Side-chain requirements of a minibinder against a PITH domain-containing protein

An acidic protein surface poses a problem of hydration: its carboxylates are well satisfied by water, and a binder must compensate for any water it displaces. The site studied here, on a metazoan PITH domain-containing protein, was such a surface, formed largely of loops with a few hydrophobic side chains among the acids.

The target sequence was: MADGNHHHHHHGHGGCDHAHGDPGDLSLAYSLYQKIDLINVKCLNESEEDSGKNVFKPWEERLDTKMYVESDVDEELLFYIPFTGNVKLKGLVLFGGEGGQHPNELRLFKNRNPQGFDEVRGEPEQSIRVAHDETGEKEYPIKTSRFNSVSSLVIHIPGNYGDETTRVYYIGLRGDFSEAVRHEVTIATYEASPNPSDHKTSNYQPVNSGFVS

The starting design, a helical minibinder of 64 residues, was: MSRESYKNTPEYKLRRARRIIRKAPSGELTEELLERLLREYFNDREAYENRRALEEMIREARRR

Predicted complex (target, then binder):
């Protein structure tokens, strides 16, 4: 039986310290951060309520370790990330927690809104093996032919590098954005984040009587 | 809100119970633990419906 296999990771030394990161404002032009409908982002198994939203922040804040999500009762996390229009995904940057809390795999699904983990046990549109990245700069290519017209992205993190919980500091999505219908969602997102479908608290789901209270 | 409802789902409650079972000392993997989990984390109907799943989790934990 193993005793606490918290072995060292050697990435810190030979890491990606090459021109490192993006060379300026041009790479930010492909960032989809401002196109995420953050109010409606959902993260299942987060330890603190709404903390899954903390990982969607500007590139310049990606190393802010005070803004993070950590999983609650086991190592899995499931993000639902709606956009304010349609996107063509091209890349993903992940900055994960220290040591064994770093995710080891990302399973990507498009255009779904799962209510639990059983709905994402099947084959993903893409699975990405994630290195233990100490700099938060590694960008993983996304198969654009599979993610050509995405209105929402699901990221399932099924495991980590050996700890009981998983922590994520940053998720950066890169790609192209187009508005789904000449509508003003993008402008409203900048001004007040109006909830497009809800003028009362009926979040759409469970229709009626969806209350337990 | 709808997101807060995940912690009220059977899936979450079973995952929480599994974590507790996994961390329990082997001498505490008993019927008493089962009854405590059912009483503390599940309502009466959920307890009836999920008792067998928790029993199996405890059995699997004893085998490790």
């Amino acid at each position: 039986m193993a005793d606490g296999n918290h072995h060292h990771h050697h990435h810190g030394h030979g890491g990606c310290d090459h021109a490192h990161g993006d060379p300026g404002d041009l790479s930010l032009a492909y960032s989809l951060y401002q196109k995420i409908d953050l109010i409606n982002v959902k993260c299942l198994n987060e330890s603190e309520e709404d903390s899954g939203k903390n990982v969607f922040k500007p590139w310049e804040e990606r190393l802010d370790t005070k803004m993070y999500v950590e999983s609650d009762v086991d190592e899995e996390l499931l993000f639902y990330i709606p956009f304010t229009g349609n996107v063509k995904l091209k890349g993903l940057v992940l900055f994960g927690g220290e040591g064994g809390q770093h995710p080891n795999e990302l399973r990507l699904f498009k255009n779904r809104n799962p209510q639990g983990f059983d709905e994402v046990r099947g084959e993903p549109e893409q699975s990405i093996r994630v290195a233990h990245d100490e700099t938060g700069e590694k960008e993983y290519p996304i198969k654009t032919s599979r993610f050509n017209s995405v209105s929402s992205l699901v990221i399932h993190i099924p495991g980590n590098y050996g700890d009981e919980t998983t922590r994520v500091y940053y998720i950066g999505l890169r790609g192209d954005f187009s508005e789904a219908v000449r509508h003003e969602v993008t402008i409203a997102t900048y001004e007040a984040s109006p909830n497009p479908s809800d003028h009362k608290t009926s979040n759409y789901q469970p229709v009626n009587s969806g209350f337990v209270s | 809100m709808s997101r807060e409802s995940y912690k009220n789902t059977p899936e979450y409650k079973l995952r929480r119970a599994r974590r507790i079972i996994r961390k329990a000392p082997s001498g505490e993997l008993t019927e008493e633990l089962l009854e405590r989990l059912l009483r503390e984390y599940f309502n009466d109907r959920e307890a009836y419906e999920n008792r067998r799943a928790l029993e199996e989790m405890i059995r699997e934990a004893r085998r490790r």

All structures and outcomes came from computational prediction, and none was measured. Each mutant was made from, and compared with, the best design so far, termed the incumbent. Residues belong to the binder unless assigned to the target.

The first mutant combined S to T at position 2, a loop residue without lasting contacts, and Y to I at position 12, where the second-helix tyrosine hydrogen-bonded to target D72 and rested against target V73. The pair was notable because it severely impaired predicted binding. No reliable complex emerged, possibly because a β-branched side chain could not replace the ring.

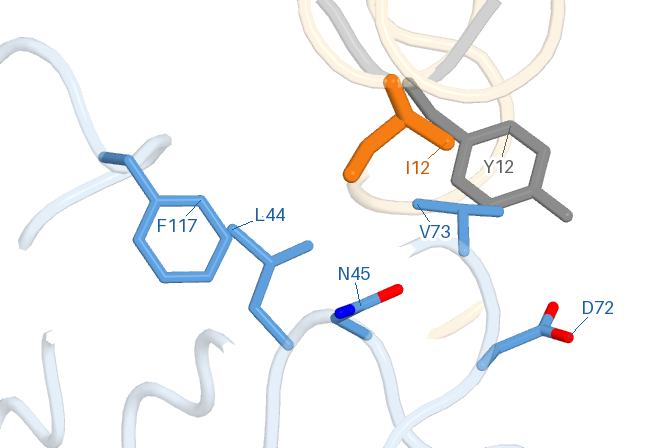
Y to I at position 12 near target D72 and V73, with the old side chain gray, the new one orange and target residues blue. Throughout, dashed lines are the polar contacts of just the one model drawn; the description keeps to bonds found in a majority of the models.

R to S at position 3 replaced a first-helix arginine that paired with target D50 but lay near target K53, while Y to F at position 12 removed the hydroxyl bonded to target D72. The modelled hold on the target was stronger, and this mutant became the incumbent. S3 hydrogen-bonded to the backbone of target C43, F12 stayed against target V73, and M1 reached target K42 and Q115. Relief of charge repulsion may have helped, although neither mutation was tested alone.

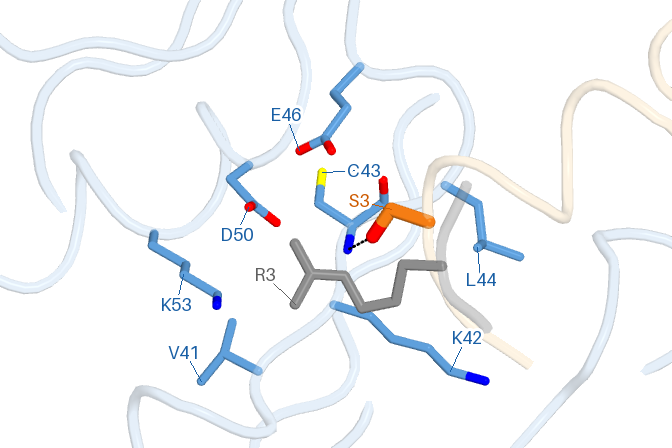
R to S at position 3, with target C43, D50 and K53.

E to Y at position 4 removed an acid beside target E49, and R to L at position 19 replaced an arginine touching target V73 and the backbone of target D72. The predicted binding was neither tighter nor looser, and the incumbent remained. L19 still met target V73, Y4 found no regular partner, and M1 lost its contacts. The arginine at position 19 thus appeared dispensable.

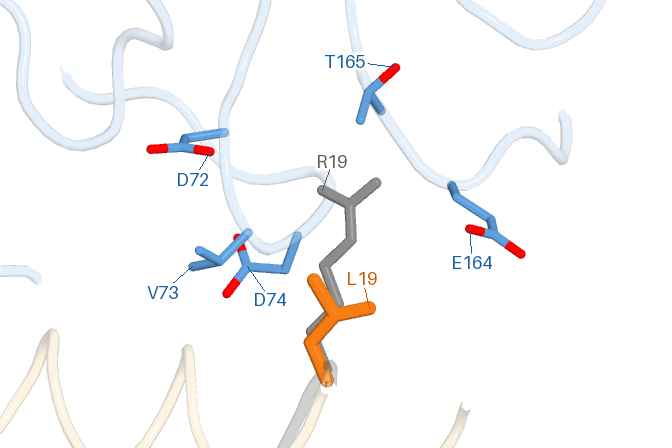
R to L at position 19, with target D72 and V73.

In the second helix, E to S at position 11 accompanied R to L at position 16. E11 had lain against target G116 and F117, bonding to the backbone of target F117 and D118, while R16 touched target V73. Computationally, the mutant bound comparably to the incumbent, which was kept. L16 only grazed target V73, but S11 hydrogen-bonded to target D118, perhaps offsetting the lost glutamate contacts.

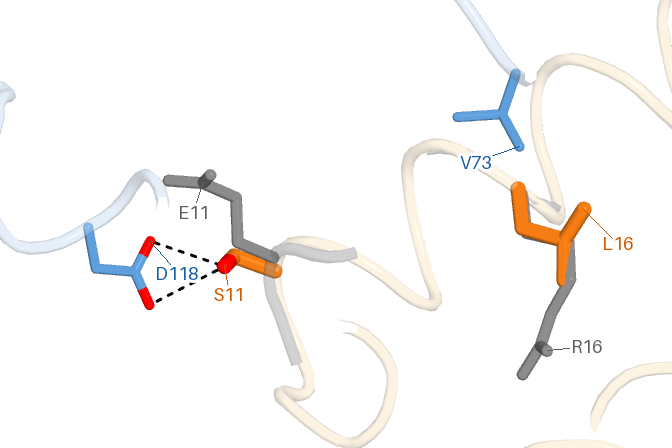
E to S at position 11 and R to L at position 16, with target V73 and D118.

R to W at position 16 and R to M at position 19 replaced both arginines lying against target V73. This combination merited attention because predicted binding deteriorated sharply, with no dependable placement of the binder. Since each position had accepted leucine, the bulk of tryptophan or the joint loss of both charges was a plausible cause.

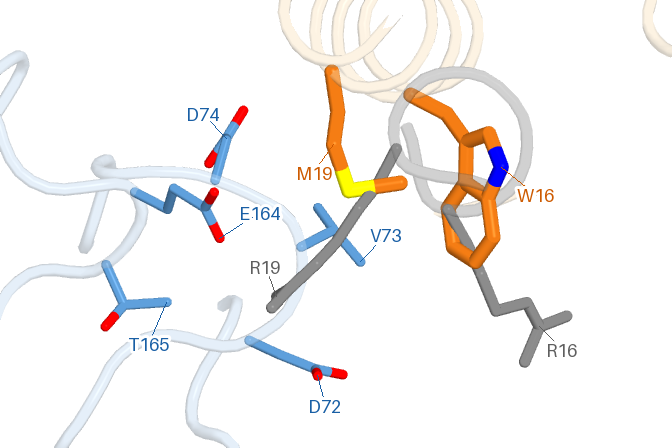
R to W at position 16 and R to M at position 19, with target D72, V73 and D74.

E to V at position 11 removed the hydrogen bonds to the backbone of target F117 and D118, and K to H at position 23 replaced the lysine paired with target E164. The computed hold was weaker, and the mutant was set aside. H23 hydrogen-bonded to target E164, whereas V11 made no persistent contact, suggesting that position 11 needed a polar group able to reach the target.

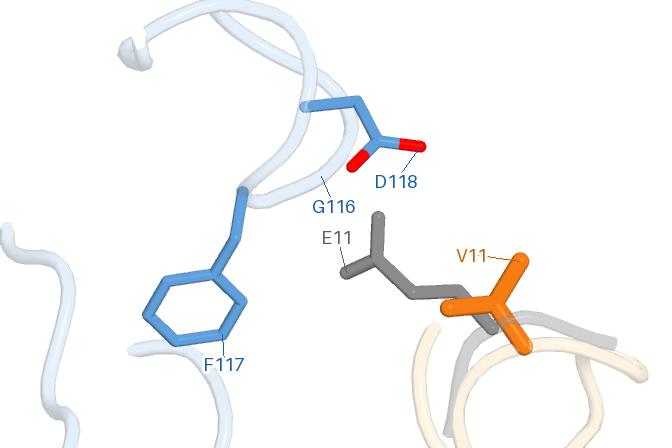
E to V at position 11, with target G116, F117 and D118.

Y to Q at position 6 replaced a first-helix ring lying on target L44, G116 and F117, and E to Y at position 11 replaced the glutamate beside target F117. The prediction was of a much looser binder with no settled orientation, so the incumbent stood. Lost hydrophobic cover, crowding at position 11, or both could have been responsible.

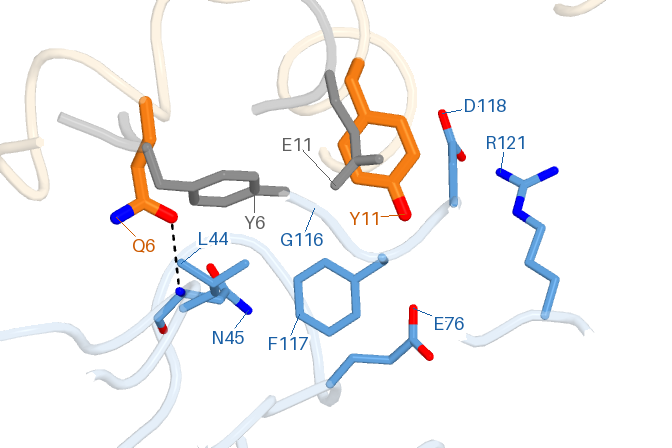
Y to Q at position 6 and E to Y at position 11, with target L44, F117 and D118.

E to R at position 4 reversed the charge facing target E49, and Y to W at position 6 enlarged the ring on target L44, G116 and F117. In the calculations this mutant bound more favorably than the incumbent and replaced it. R4 formed a salt bridge with target E49, W6 covered target L44, N45 and F117, and S3 gained a hydrogen bond to target E46, although E11 lost its bond to target D118. Charge complementarity and broader aromatic packing may both have contributed.

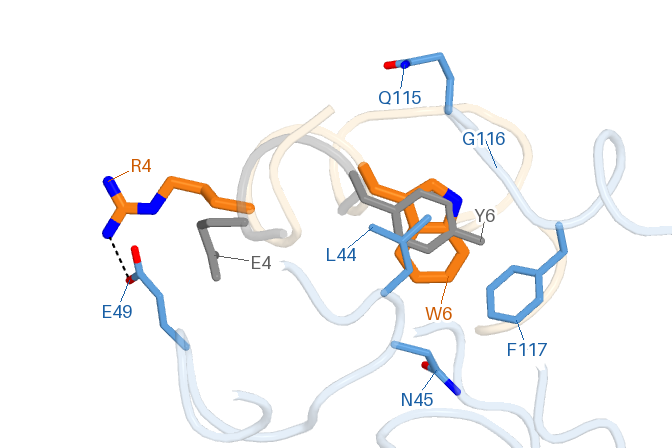
E to R at position 4 and Y to W at position 6, with target L44, N45, E49 and F117.

R to M at position 15 replaced an arginine that bridged target D74 and E76 and leaned on target F117. With it came R to K at position 19, beside target D72 and V73. The mutant was instructive because predicted binding fell steeply, and it was not retained. The binder shifted, M15 disengaged and R4 lost its salt bridge, while K19 still touched target V73. Given the earlier tolerance of leucine at position 19, the loss of R15 probably mattered more.

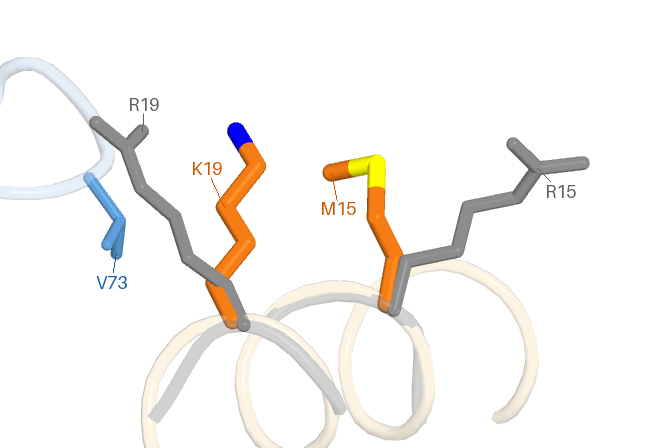
R to M at position 15 and R to K at position 19, with target V73.

M to I at position 1 altered the terminal residue touching target Q115, and E to A at position 32 altered a third-helix residue outside the interface. The modelled hold was essentially unchanged, and the incumbent stayed. I1 kept the backbone hydrogen bond to target Q115 and added packing against target L44, apparently to little effect.

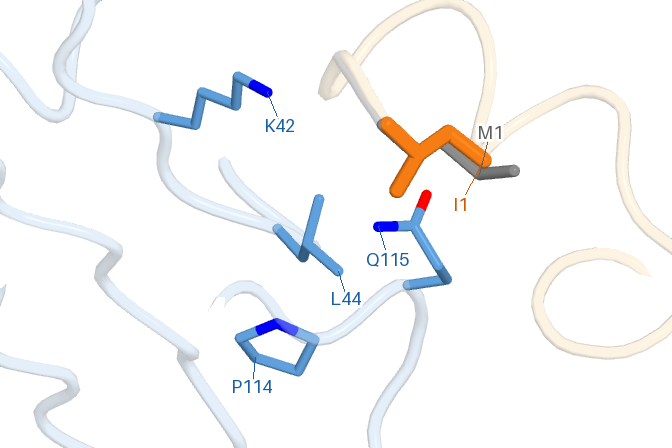
M to I at position 1, with target L44 and Q115.

N to E at position 8, which had no regular target partner, was paired with K to H at position 23, opposite target E164. Predicted binding was about as tight as before, and neither mutation was carried forward. H23 exchanged the salt bridge for a hydrogen bond, and this tolerance pointed to valine as the likelier fault in the earlier H23 mutant.

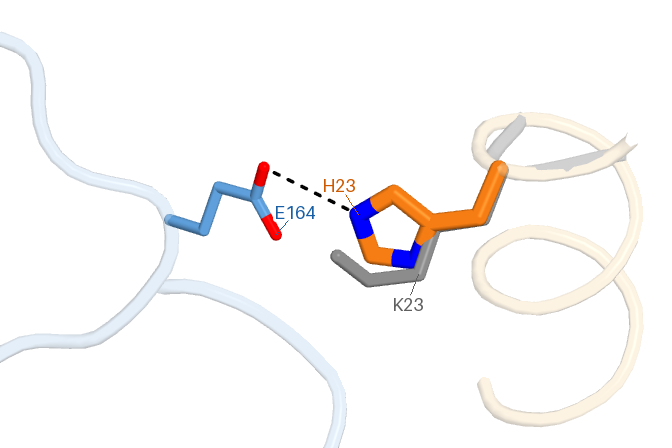
K to H at position 23, with target E164.

K to R at position 7 replaced a lysine that bonded to the backbone of target E46 and paired with target D72, while F to R at position 12 replaced the ring on target V73. Computationally, the mutant bound far less favorably than the incumbent and could not be placed with confidence. Loss of the ring was a plausible cause, though an effect of R7 could not be excluded.

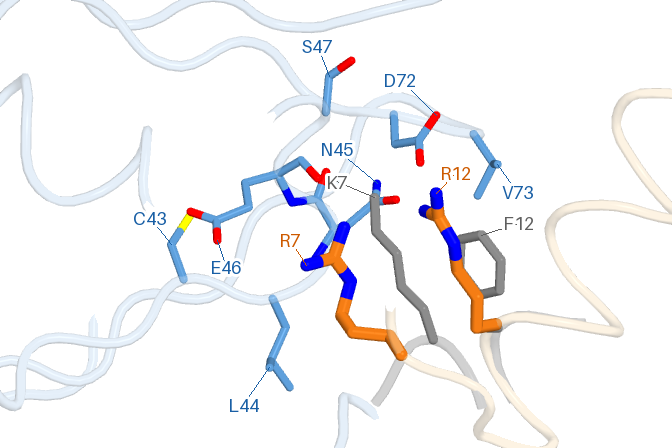
K to R at position 7 and F to R at position 12, with target E46, D72 and V73.

F to K at position 12, against target V73, was then combined with K to H at position 23, the partner of target E164. The pair deserved notice because it greatly impaired predicted binding, leaving the incumbent in place. K12 formed a salt bridge with target D72 and H23 hydrogen-bonded to target E164, but the binder moved and M1 left target Q115. A new ion pair seemingly could not substitute for aromatic packing.

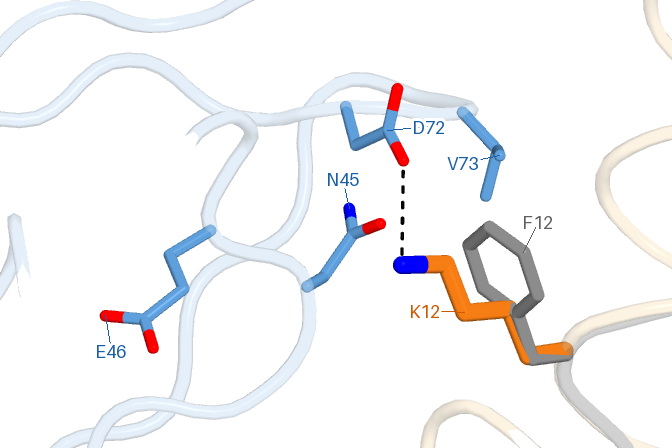
F to K at position 12, with target D72 and V73.

R to Y at position 4 removed the salt bridge to target E49, and W to L at position 6 reduced the side chain covering target L44, N45 and F117. The predicted hold was far weaker than the incumbent's, and no well-defined complex was obtained. Tyrosine had been tolerated at position 4, so the missing ring at position 6 was the stronger suspect, perhaps compounded by the lost charge.

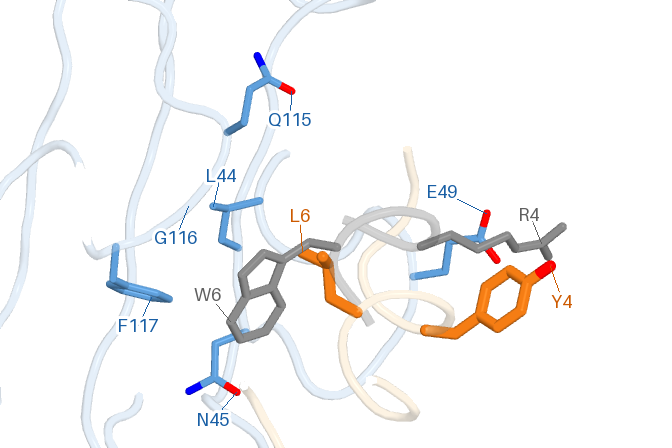
R to Y at position 4 and W to L at position 6, with target L44, E49 and F117.

T to N at position 9 changed a loop residue without stable contacts, and E to D at position 11 shortened the acid bonded to the backbone of target F117. The mutant was predicted to bind more loosely and was discarded. N9 remained unengaged and D11 merely brushed target F117. Aspartate may have kept the repulsion from target D118 while losing the hydrogen bond, a penalty that neutral serine would have avoided.

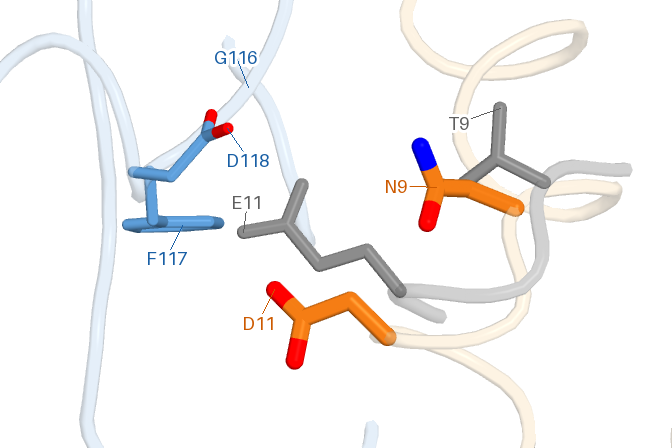
T to N at position 9 and E to D at position 11, with target F117 and D118.

S to I at position 2, in marginal contact with target K42 and L44, accompanied R to I at position 15, the partner of target D74, E76 and F117. Computed binding compared very unfavorably with that of the incumbent, and no credible arrangement was found. This again suggested a need for R15, although position 2 had never been varied alone.

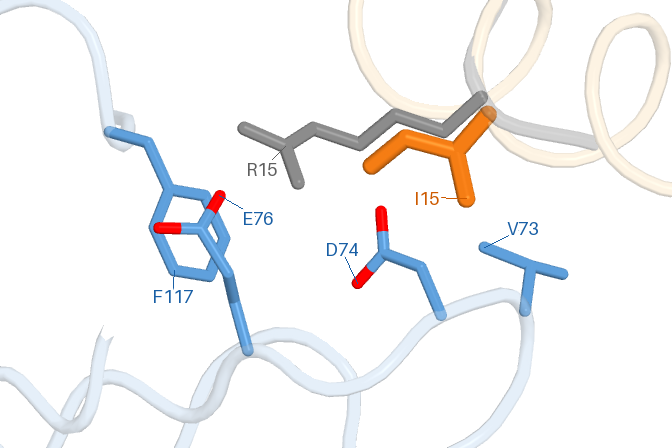
R to I at position 15, with target D74, E76 and F117.

The best design carried R to S at position 3, E to R at position 4, Y to W at position 6 and Y to F at position 12. It was predicted to bind far better than the starting design, through a confidently modelled interface. Its sequence was: MSSRSWKNTPEFKLRRARRIIRKAPSGELTEELLERLLREYFNDREAYENRRALEEMIREARRR

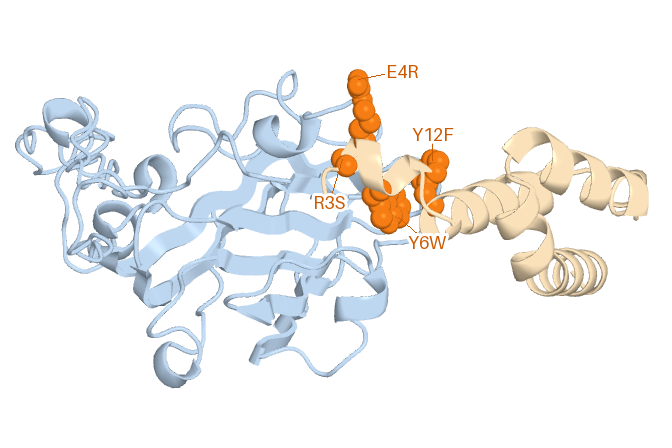
The final complex, with the target pale blue, the binder pale orange and side chains differing from the start as orange spheres.

Although paired mutations limited attribution, the predictions favored aromatic anchors surrounded by positive charge. The interface appeared to rest on a large ring at position 6 over target L44 and F117, phenylalanine at position 12 against target V73, and arginine at position 15 bridging target D74 and E76. Around these, the preferred design placed serine at position 3, arginine at position 4 facing target E49, and lysine at position 7 facing target D72. Position 11 suited a side chain that could hydrogen-bond to the target, whether glutamate or serine, and position 23 accepted lysine or histidine. The predictions argued against non-aromatic residues at positions 6 and 12, hydrophobic replacements for R15, valine, aspartate or tyrosine at position 11, and exchanging both R16 and R19 for bulky uncharged residues.